Fitting an antibody to a cytoplasmic protein from Paraburkholderia

How can one antibody surface satisfy charged side chains, exposed backbone and nonpolar patches all at once? This site on a Paraburkholderia cytoplasmic protein combines an acidic N-terminal loop, a helix bearing both charged and hydrophobic residues, and a C-terminal tail. Covering polar groups strips away their water, so a binder has to offer something in return. All structures and binding effects described here are computed, and none has been measured.

The target, possibly one domain of a larger protein: MSDENYDVDAAVTHLNAHAHADSNGRCAAYVRQALAAGGIVIPQGPAVNYAKNYGPVLREHGFIEVSASELITPRKGDTAVIQPYPGGNVAGHITMYNGQRWVSDFRQNDMWGGPGYRQNKPAYKVYRWQGAQ

The starting antibody Fv: VH: EVQLQESGPSLVKPSQTLSLTCSVTGDSITRRSWSWIRKFPGNKLEYMGYIAPNGYTDYHPSLKSRISITRDTSKNQHYLQLSSVTTEDTATYYCANRRMTYWGEGTLVTVSA VL: DIVLTQSPATLSVTPGDSVSLSCRASQSVIGFLHWYQQKSHESPRLLIKYSTILLSGIPSRFSGSGSGTDFTLSINSVETEDFGMYFCQQRESSPYTFGGGTKLEIK

The two are predicted to dock like this:
Amino acid sequence: MSDENYDVDAAVTHLNAHAHADSNGRCAAYVRQALAAGGIVIPQGPAVNYAKNYGPVLREHGFIEVSASELITPRKGDTAVIQPYPGGNVAGHITMYNGQRWVSDFRQNDMWGGPGYRQNKPAYKVYRWQGAQ
Amino acid sequence: EVQLQESGPSLVKPSQTLSLTCSVTGDSITRRSWSWIRKFPGNKLEYMGYIAPNGYTDYHPSLKSRISITRDTSKNQHYLQLSSVTTEDTATYYCANRRMTYWGEGTLVTVSA
Amino acid sequence: DIVLTQSPATLSVTPGDSVSLSCRASQSVIGFLHWYQQKSHESPRLLIKYSTILLSGIPSRFSGSGSGTDFTLSINSVETEDFGMYFCQQRESSPYTFGGGTKLEIK
């Protein structure tokens, strides 16, 4: 099986179809299932229990960190990994851009998703798949 | 079954460029990232870098000024070039996929005057 | 760079013994730690990914455990085909690094 055959459109379609209007606290599970629909299967376990830890595994599956200049215009499939902030959920957050908006377990108004992240703006990285086209 | 095979000179003189080829069978190289790893005398392994399907490369910082990983999709091959070699570059060189689930057989390159 | 320290450097055993090989990271790699076997005159072979996940085709006598900085590869009832070098590798952060290896040899 090819390690780098990712169908971004399939991933986004899956995420769009399953996301809710409001968060249910399961952002990592929803994004992981979207990745799987696109052909990237990430094993469950200690490495990926929490959204905040997804960076290294995304890099192994053909994603790279997007530079600040490239973040001006997000692209479909861009995946943000957001660290926790003091007083917030220890798991952090993960969300994928569908071409129009950021989506996780719910349809978000911006990358931050909610007022806690938006006010605190904790450290984050955005990852972009590097496949041919 | 995906198979990888390294080829190239086994002896290179100091200051020359080491050039190796990885030939891939059983899959197209255009859909994968491809890596090079080397093993020094004394069993020390070093991840050298990779090339992604869109041509992006990422290299070990200590090698960045001397390394080039390229590919030729028409030949289903990818390449390692390491310039300005010294005897400290003597190692067995392996090609692999990015997650290192497939490895070539390895080729020993000796750098000696 | 994240340094991985493997111990012991050499482990001499009789077939049938059960063994544990240690890998310690200089800082947390969470669970992004992988184990390879390399027999004489062969290429490395991935045995365990993400600390605990056994690859398809690897015998069930192999297992892995640990998270953070301390990791263990265990072989229950060593067989003659298991002798060789074992390396750990972290892929949490660049540059990816390998441990110095443990040689498993016949007593």
């Amino acid at each position: 099986m090819s390690d780098e055959n990712y169908d971004v459109d399939a991933a986004v379609t899956h995420l769009n179809a399953h996301a809710h209007a409001d968060s249910n606290g399961r952002c990592a599970a929803y994004v992981r299932q979207a990745l799987a629909a696109g052909g990237i299967v990430i094993p469950q376990g200690p490495a990926v229990n929490y959204a905040k830890n997804y960076g290294p595994v995304l890099r192994e599956h053909g994603f790279i960190e997007v530079s600040a200049s490239e973040l001006i215009t997000p692209r479909k499939g861009d995946t943000a990994v957001i660290q926790p902030y003091p007083g917030g959920n220890v798991a952090g957050h993960i969300t994928m851009y569908n071409g129009q908006r950021w989506v996780s377990d719910f349809r978000q108004n911006d990358m931050w998703g909610g007022p806690g992240y938006r006010q605190n703006k904790p450290a984050y990285k955005v990852y972009r798949w590097q496949g041919a086209q | 079954e995906v198979q990888l095979q390294e080829s190239g000179p086994s002896l290179v003189k100091p200051s020359q460029t080491l050039s190796l080829t990885c030939s891939v069978t059983g899959d197209s190289i255009t859909r994968r990232s491809w890596s090079w790893i080397r093993k020094f005398p004394g069993n020390k392994l070093e991840y050298m870098g990779y090339i992604a399907p869109n041509g992006y490369t990422d290299y070990h910082p200590s090698l960045k000024s001397r390394i080039s990983i390229t590919r030729d999709t028409s030949k289903n091959q990818h390449y390692l070039q390491l310039s300005s070699v010294t005897t400290e570059d003597t190692a067995t060189y392996y090609c692999a996929n990015r997650r290192m689930t497939y490895w070539g057989e390895g080729t020993l390159v000796t750098v000696s005057a | 760079d994240i340094v991985l320290t493997q111990s012991p450097a050499t482990l001499s055993v009789t077939p049938g013994d059960s063994v544990s090989l240690s890998c310690r990271a200089s800082q947390s790699v969470i669970g992004f730690l992988h184990w390879y076997q390399q027999k004489s005159h062969e290429s490395p072979r991935l045995l365990i990914k993400y600390s605990t996940i056994l690859l398809s085709g690897i015998p069930s006598r192999f297992s892995g455990s640990g998270s953070g900085t301390d990791f263990t590869l265990s072989i229950n009832s060593v067989e003659t085909e298991d002798f060789g070098m074992y390396f750990c590798q972290q892929r949490e952060s660049s540059p990816y690094t390998f441990g110095g290896g443990t040689k498993l040899e016949i007593k």

Numbering runs sequentially along each chain. Binder residues carry the label VH or VL, and all others belong to the target. Each trial is compared with the parent sequence, meaning the best design so far.

At the start, VH CDR3 and the VL loops meet the target helix around Arg59 and Glu60. VH CDR1 and CDR3 reach the loop containing Asp3, while VH CDR2 lies against Ile64 and the tail at Gln130 and Gly131.

What happens when VH p.Arg32Tyr, VH p.Tyr56His and VL p.Glu92Trp are made together? Predicted affinity decreases. In CDR1, VH Tyr32 still rests against Glu4 but cannot replace the arginine's salt bridge to Asp3. In CDR3, VL Trp92 trades a backbone hydrogen bond to Arg59 for packing against Asn53 and Pro56, while VH His56 keeps the Ile64 contact. The new aromatic surface may not repay the lost polar bonds.

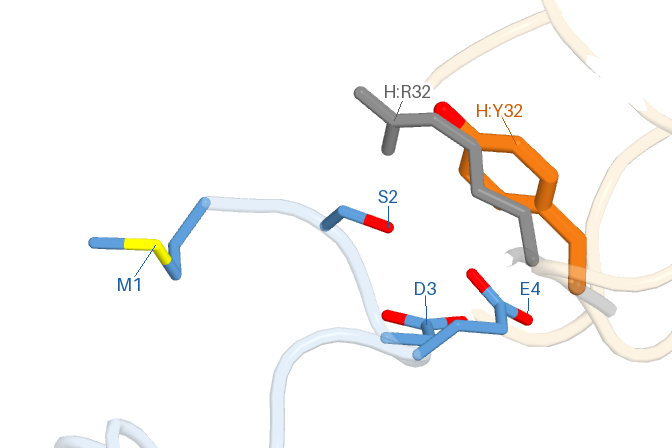
VH p.Arg32Tyr beside target Asp3 and Glu4, with the old side chain gray, the new one orange and target residues blue. Dashes in these pictures mark polar contacts in a single prediction; a bond that most other predictions lack is treated as absent in the text.

How does the design respond to VH p.Ser33Tyr, VH p.Pro53Ile and VL p.Val29Ile? It is predicted to bind worse. Serine only grazes Glu4, whereas VH Tyr33 lies against Glu4, Gly62 and Gln130 and hydrogen bonds to the Gly62 backbone. The side chain at VH 53 moves from Gly131 to Glu4, and VL 29 stays out of contact. Elsewhere, VL Tyr50 loses its Val57 packing and Glu60 hydrogen bond, so the local gains may cost a good fit on the helix.

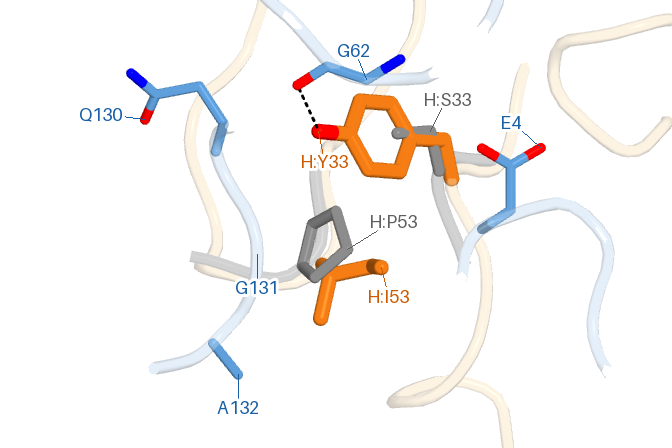
VH p.Ser33Tyr and p.Pro53Ile with target Glu4, Gly62, Gln130 and Gly131.

What do VH p.Pro53Gly and VH p.Tyr56Glu, both in CDR2, do? They are predicted to impair binding severely. VH Gly53 exchanges packing on Gly131 for a backbone hydrogen bond to Gln130, and VH Glu56 scarcely reaches Ile64. VH Asn54 loses part of its hold on Gln130, and VL Glu92 its bond to Arg59. Glycine probably loosens the loop, and a carboxylate is a poor substitute for a ring beside isoleucine.

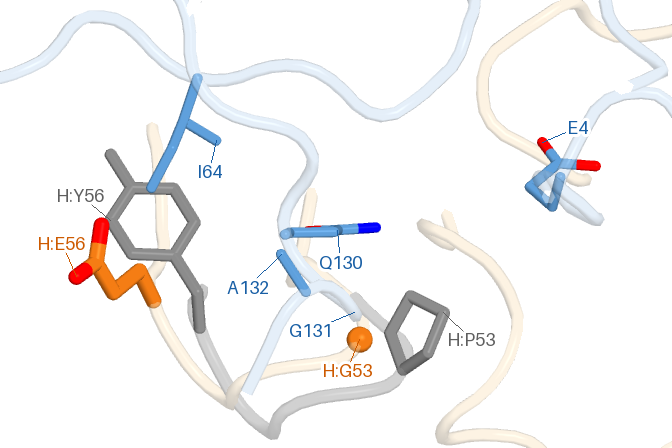
VH p.Pro53Gly and p.Tyr56Glu with target Ile64, Gln130 and Gly131.

How do VH p.Arg99Thr and VL p.Gly31Met compare with the parent sequence? This variant is a poorer predicted binder. VH Arg99, in CDR3, forms a salt bridge to Asp3, bonds to the backbones of Asp3 and Glu60, and lies against His61. Short, neutral threonine retains only packing on Asp3. VL Met31 gains Ala47, but VL Phe32 loses it, and VL Tyr50 lets go of Val57 and its Glu60 bond. Removing a cation from between acidic residues is a likely cost.

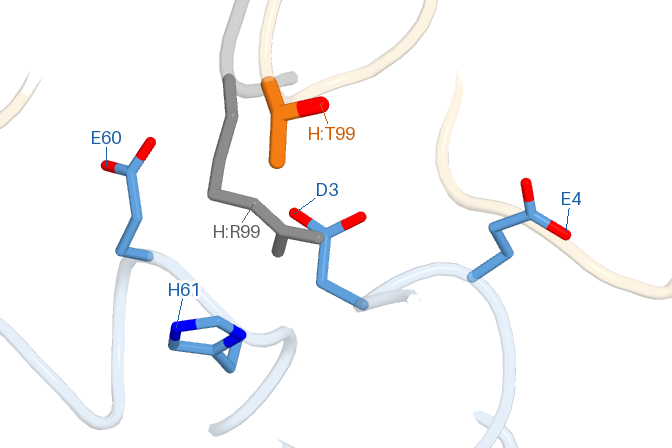
VH p.Arg99Thr with target Asp3, Glu4, Glu60 and His61.

What follows from pairing VH p.Asn54Ser with VL p.Ser94Leu? The pair is predicted to be beneficial, and the variant becomes the parent sequence. VH Ser54 preserves the bonds to the Gln130 backbone and adds a hydrogen bond to that residue. In CDR3, VL Leu94 reaches Arg59, where serine makes no lasting contact, and VL Tyr96 joins it. Arginine has a hydrocarbon stem that leucine can cover, so either edit could contribute.

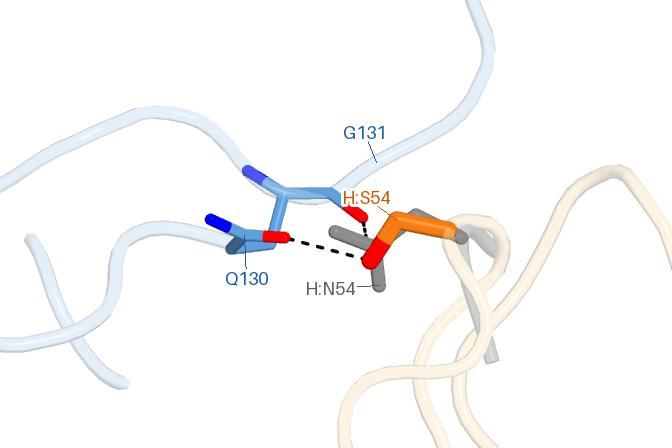
VH p.Asn54Ser with target Gln130 and Gly131.

What is the effect of VH p.Arg99Asn, VL p.Arg91Asn and VL p.Ser93Pro? Predicted affinity decreases sharply, and no reliable pose emerges. In the parent sequence, VH Arg99 pairs with Asp3 and VL Arg91 with Glu60, while VL Ser93 just brushes Arg59. Asparagine lacks arginine's charge and reach, and proline could distort VL CDR3, but the individual effects cannot be separated.

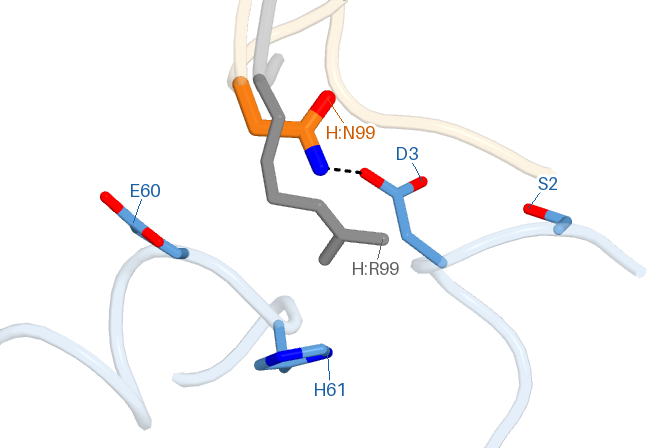
VH p.Arg99Asn with target Asp3, Glu60 and His61.

Where do VH p.Ser54His, VL p.His34Val and VL p.Arg91Tyr lead? The design is predicted to bind much worse. VH His54 still hydrogen bonds to Gln130 but loses the bond between the two backbones. VL Tyr91 packs against Glu60 without the salt bridge, although VH Arg99 acquires one, and VL Val34 gives up a marginal Glu60 contact. VH Arg98 and VL Tyr50 also stop packing there. Rings at VH 54 and VL 91 may disturb the fit around the tail and helix.

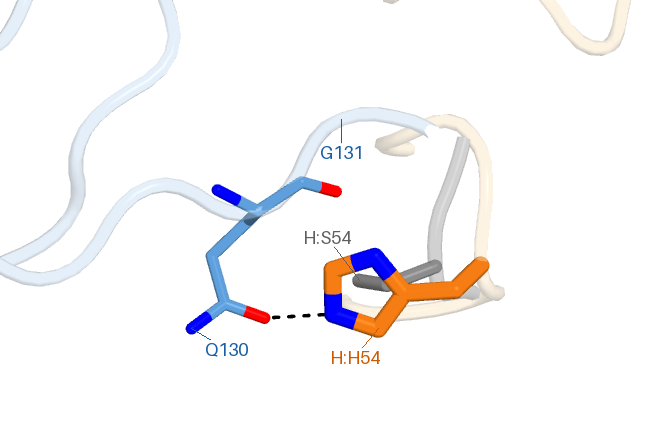
VH p.Ser54His with target Gln130 and Gly131.

How does the combination of VH p.Arg98Ile and VL p.Phe32Arg fare? It is predicted to be strongly deleterious, and the complex cannot be placed with confidence. Beforehand, VH Arg98 pairs with Glu4, bonds to the Arg59 backbone and lies against Glu60 and Gly62. VL Phe32, in CDR1, covers Ala47, Val48, Pro56 and Val57. Putting a charge on that nonpolar patch is plausibly costly, though the VH edit may share the blame.

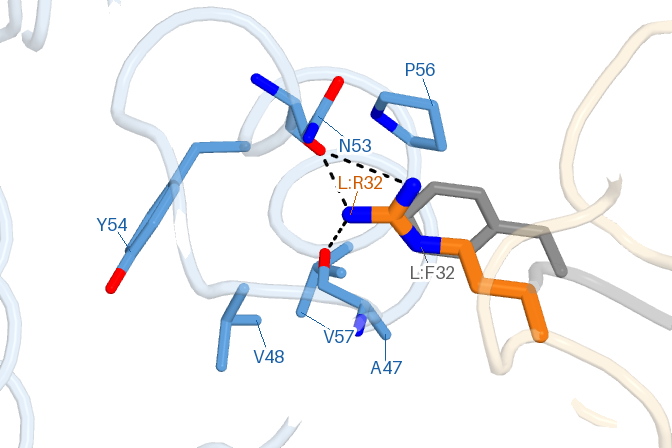
VL p.Phe32Arg with target Ala47, Val48, Pro56 and Val57.

What about VH p.Arg98Leu with VL p.Arg91Met, one in each CDR3? Predicted affinity increases, and both edits are carried forward. VH Leu98 keeps the Glu60 packing but gives up the bonds to Glu4 and Arg59. VL Met91 loses the Glu60 salt bridge and only skims the helix. Meanwhile, VH Arg99 gains a salt bridge to Glu60, VH Pro53 reaches Gln130, and VL Phe32 reaches Asn53. Neutral side chains may ease the crowding of positive charge near Arg59 while leaving Glu60 a partner.

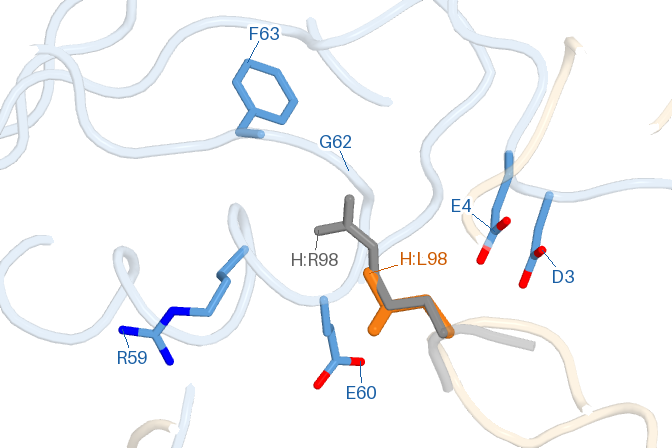
VH p.Arg98Leu with target Glu4, Arg59, Glu60 and Gly62.

What comes of the CDR1 edits VH p.Ser33His and VL p.Phe32Tyr? The result is a far poorer predicted binder with no dependable pose. In the parent sequence, VH Ser33 lightly touches Glu4 and Gly62, and VL Phe32 sits against Asn53, Pro56 and Val57. Tyrosine might bury a hydroxyl on that largely nonpolar surface, but this trial alone cannot tell the edits apart.

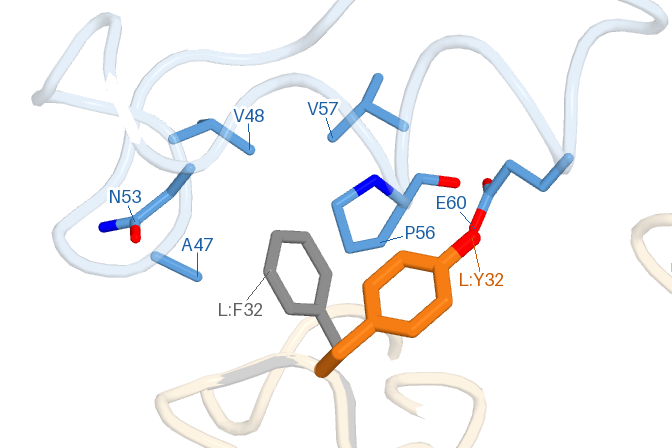
VL p.Phe32Tyr laid onto the parent sequence's pose, with target Asn53, Pro56 and Val57.

How do VH p.Pro53Val, VH p.Ser54Asn and VL p.Leu94Val affect the design? A large decrease in affinity is predicted. VH Val53 keeps Gly131 but loses Gln130, and VH Asn54 touches Gln130 without serine's hydrogen bonds. The shorter VL Val94 hardly reaches Arg59, and VH Arg99 loses its Glu60 salt bridge. Loosening the tail and helix contacts together probably explains the drop.

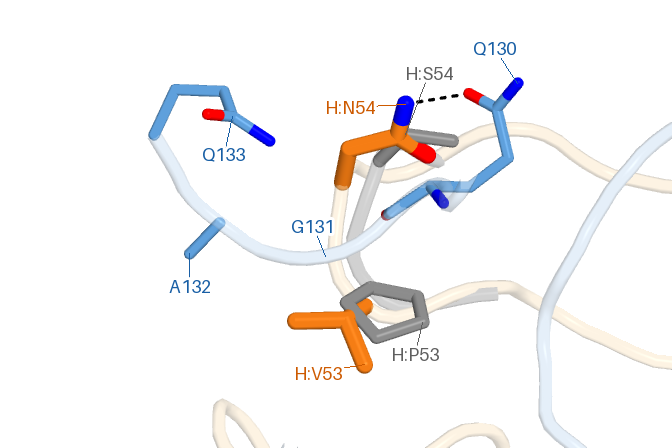
VH p.Ser54Asn and p.Pro53Val with target Gln130 and Gly131.

What happens with VH p.Pro53Leu and VL p.Met91Arg? Together they are predicted to be roughly neutral, and the parent sequence stays. VH Leu53 exchanges Gln130 for Trp129 while keeping Gly131. VL Arg91 regains its salt bridge to Glu60, but VH Arg99 and VL Lys49 lose theirs, with VH Arg99 pairing with Glu4 instead. The cations seem to compete for Glu60, so adding one may only swap partners.

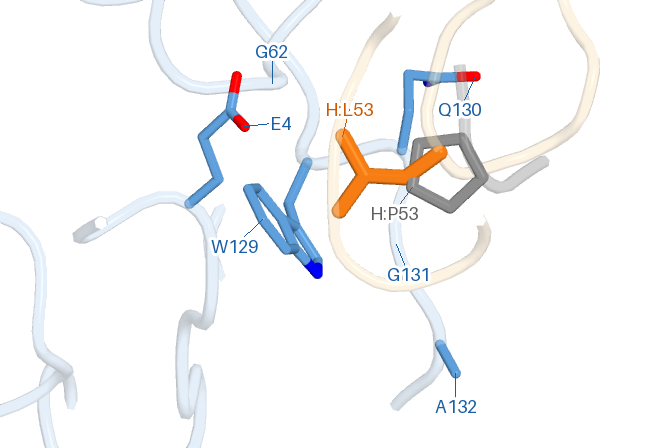
VH p.Pro53Leu with target Trp129, Gln130 and Gly131.

What do VL p.Tyr50Trp and VL p.Leu94Ile bring? They are predicted to impair binding. In CDR2, VL Trp50 retains the tyrosine's contacts with Pro43, Val57 and Glu60 and extends to Ile42 and His61. VL Ile94 still meets Arg59. Despite new hydrogen bonds elsewhere, the salt bridges from VH Arg99 and VL Lys49 to Glu60 disappear, suggesting that the larger ring disrupts charge pairing.

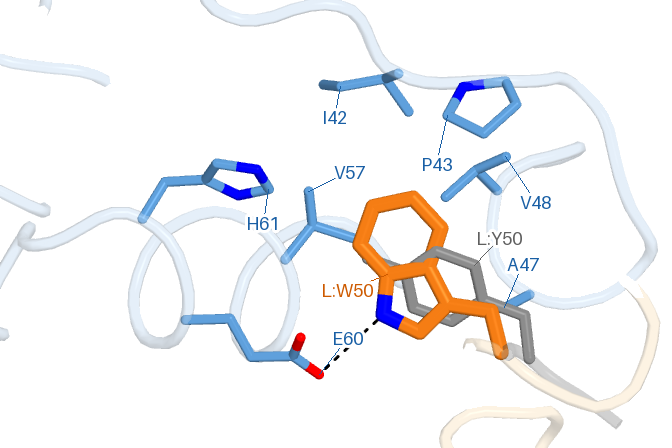
VL p.Tyr50Trp with target Ile42, Pro43, Val57, Glu60 and His61.

What is the result of VH p.Ser33His, VH p.Ala52Leu and VH p.Pro53Leu? The variant is predicted to bind better and takes over as the parent sequence. Serine and alanine make only glancing contacts, whereas VH His33 packs against Gly62 and Trp129, and VH Leu52 against Gly62 and Gln130. VH Leu53 spans Trp129, Gly131 and Ala132. VH Arg31 also gains a backbone bond to Asn5, and VL Met91 settles onto Glu60.

Glycine has no side chain, so the larger residues plausibly fill open space beside it. Both the histidine and VH Leu53 have appeared before without a gain, so their company seems to matter. This also casts more suspicion on VL p.Phe32Tyr, the histidine's earlier partner.

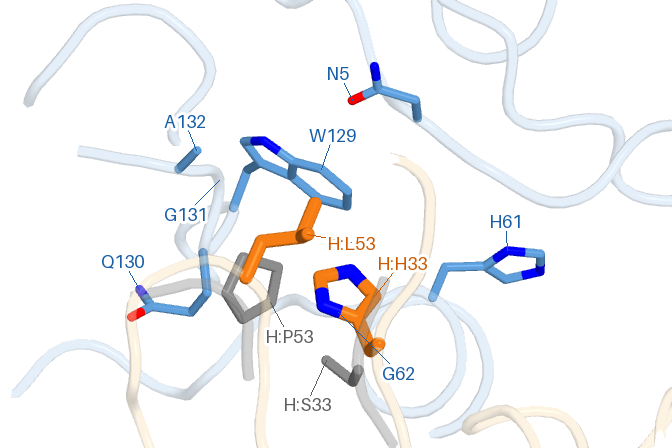
VH p.Pro53Leu and p.Ser33His with target Gly62, Trp129, Gly131 and Ala132.

How does the design take VH p.His33Phe with VH p.Arg99Met? It is predicted to bind far worse. VH Phe33 leaves Gly62 and Trp129 and only brushes Gln130, and VH Leu53 loses Trp129 too. VH Met99 makes no stable contact, where arginine pairs with Asp3, Glu4 and Glu60. Methionine offers length without charge, which this acidic cluster probably needs.

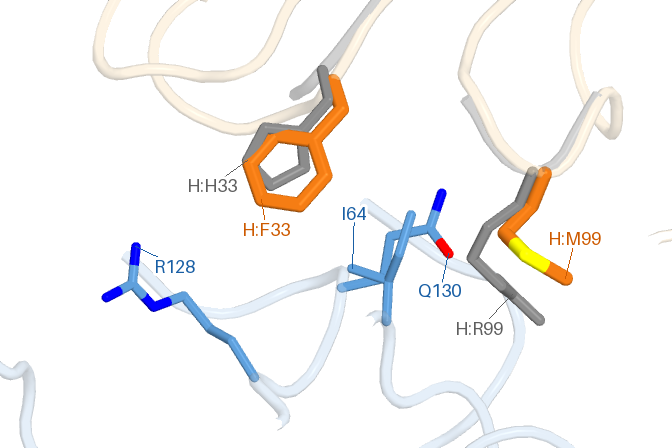
VH p.His33Phe and p.Arg99Met, with the old binder laid onto the new pose, beside target Ile64, Arg128 and Gln130.

What do the CDR2 edits VH p.Tyr56Met and VL p.Ile53Leu do? Predicted affinity is essentially unchanged, and neither is kept. VH Met56 takes over the packing against Ile64, and VL Leu53 that against Pro43. These contacts appear to need nonpolar surface more than an exact shape.

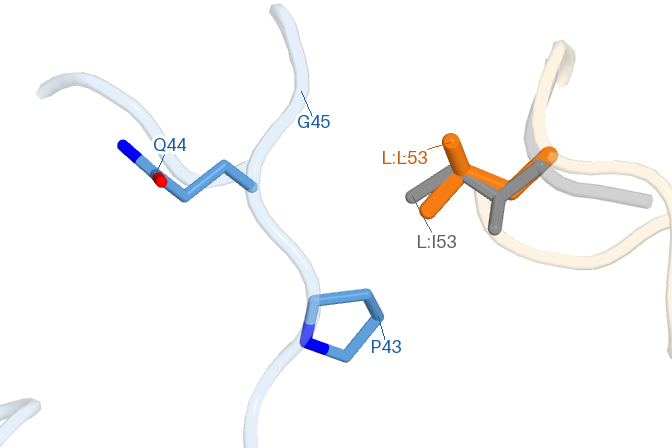
VL p.Ile53Leu with target Pro43, Gln44 and Gly45.

What follows from VH p.His33Ile and VL p.Tyr50Asp? The pair is predicted to be highly deleterious, leaving no trustworthy pose. In the parent sequence, VH His33 meets Gly62 and Trp129, while VL Tyr50 covers Pro43, Val48 and Val57 and hydrogen bonds to Glu60. Aspartate would remove that cover and could repel Glu60, and branched isoleucine may fit poorly where the flat histidine lies.

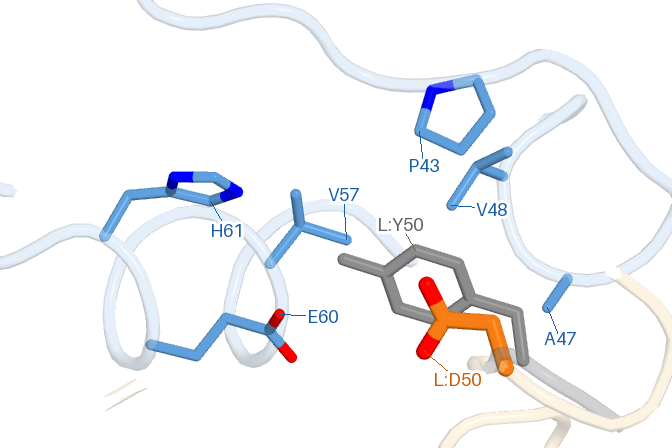
VL p.Tyr50Asp laid onto the parent sequence's pose, with target Pro43, Val48, Val57 and Glu60.

The best design overall carries VH p.Ser33His, p.Ala52Leu, p.Pro53Leu, p.Asn54Ser and p.Arg98Leu, with VL p.Arg91Met and p.Ser94Leu. It is predicted to bind far better than the starting antibody, and its interface is modelled with confidence.

Its sequence: VH: EVQLQESGPSLVKPSQTLSLTCSVTGDSITRRHWSWIRKFPGNKLEYMGYILLSGYTDYHPSLKSRISITRDTSKNQHYLQLSSVTTEDTATYYCANLRMTYWGEGTLVTVSA VL: DIVLTQSPATLSVTPGDSVSLSCRASQSVIGFLHWYQQKSHESPRLLIKYSTILLSGIPSRFSGSGSGTDFTLSINSVETEDFGMYFCQQMESLPYTFGGGTKLEIK

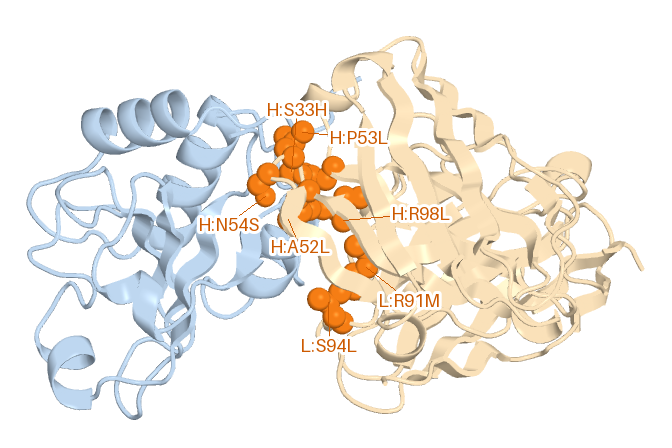
The whole final complex, with the target pale blue, the binder pale orange and side chains that differ from the start as orange spheres.

What, then, does this target want? Because every trial combines edits, preferences at single positions remain inferences. The predictions favor well-placed positive charge: VH Arg99 among Asp3, Glu4 and Glu60, supported by VH Arg32 at Asp3 and framework VL Lys49 at Glu60. Nearby, they favor neutral, flexible side chains in VH Leu98 and VL Met91, with VL Leu94 and VL Tyr96 against Arg59. The patch around Pro43, Pro56 and Val57 suits the rings of VL Phe32 and VL Tyr50, the latter also bonding to Glu60.

Around Gly62 and the tail, the predictions favor VH His33, VH Leu52 and VH Leu53 together, with a small VH Ser54 hydrogen bonding to Gln130. VH 56 and VL 53 accept more than one hydrophobic side chain. They disfavor removing the charge at VH 99, putting charged groups on nonpolar patches, and adding bulk that gains contacts at the expense of the bonds to Glu60.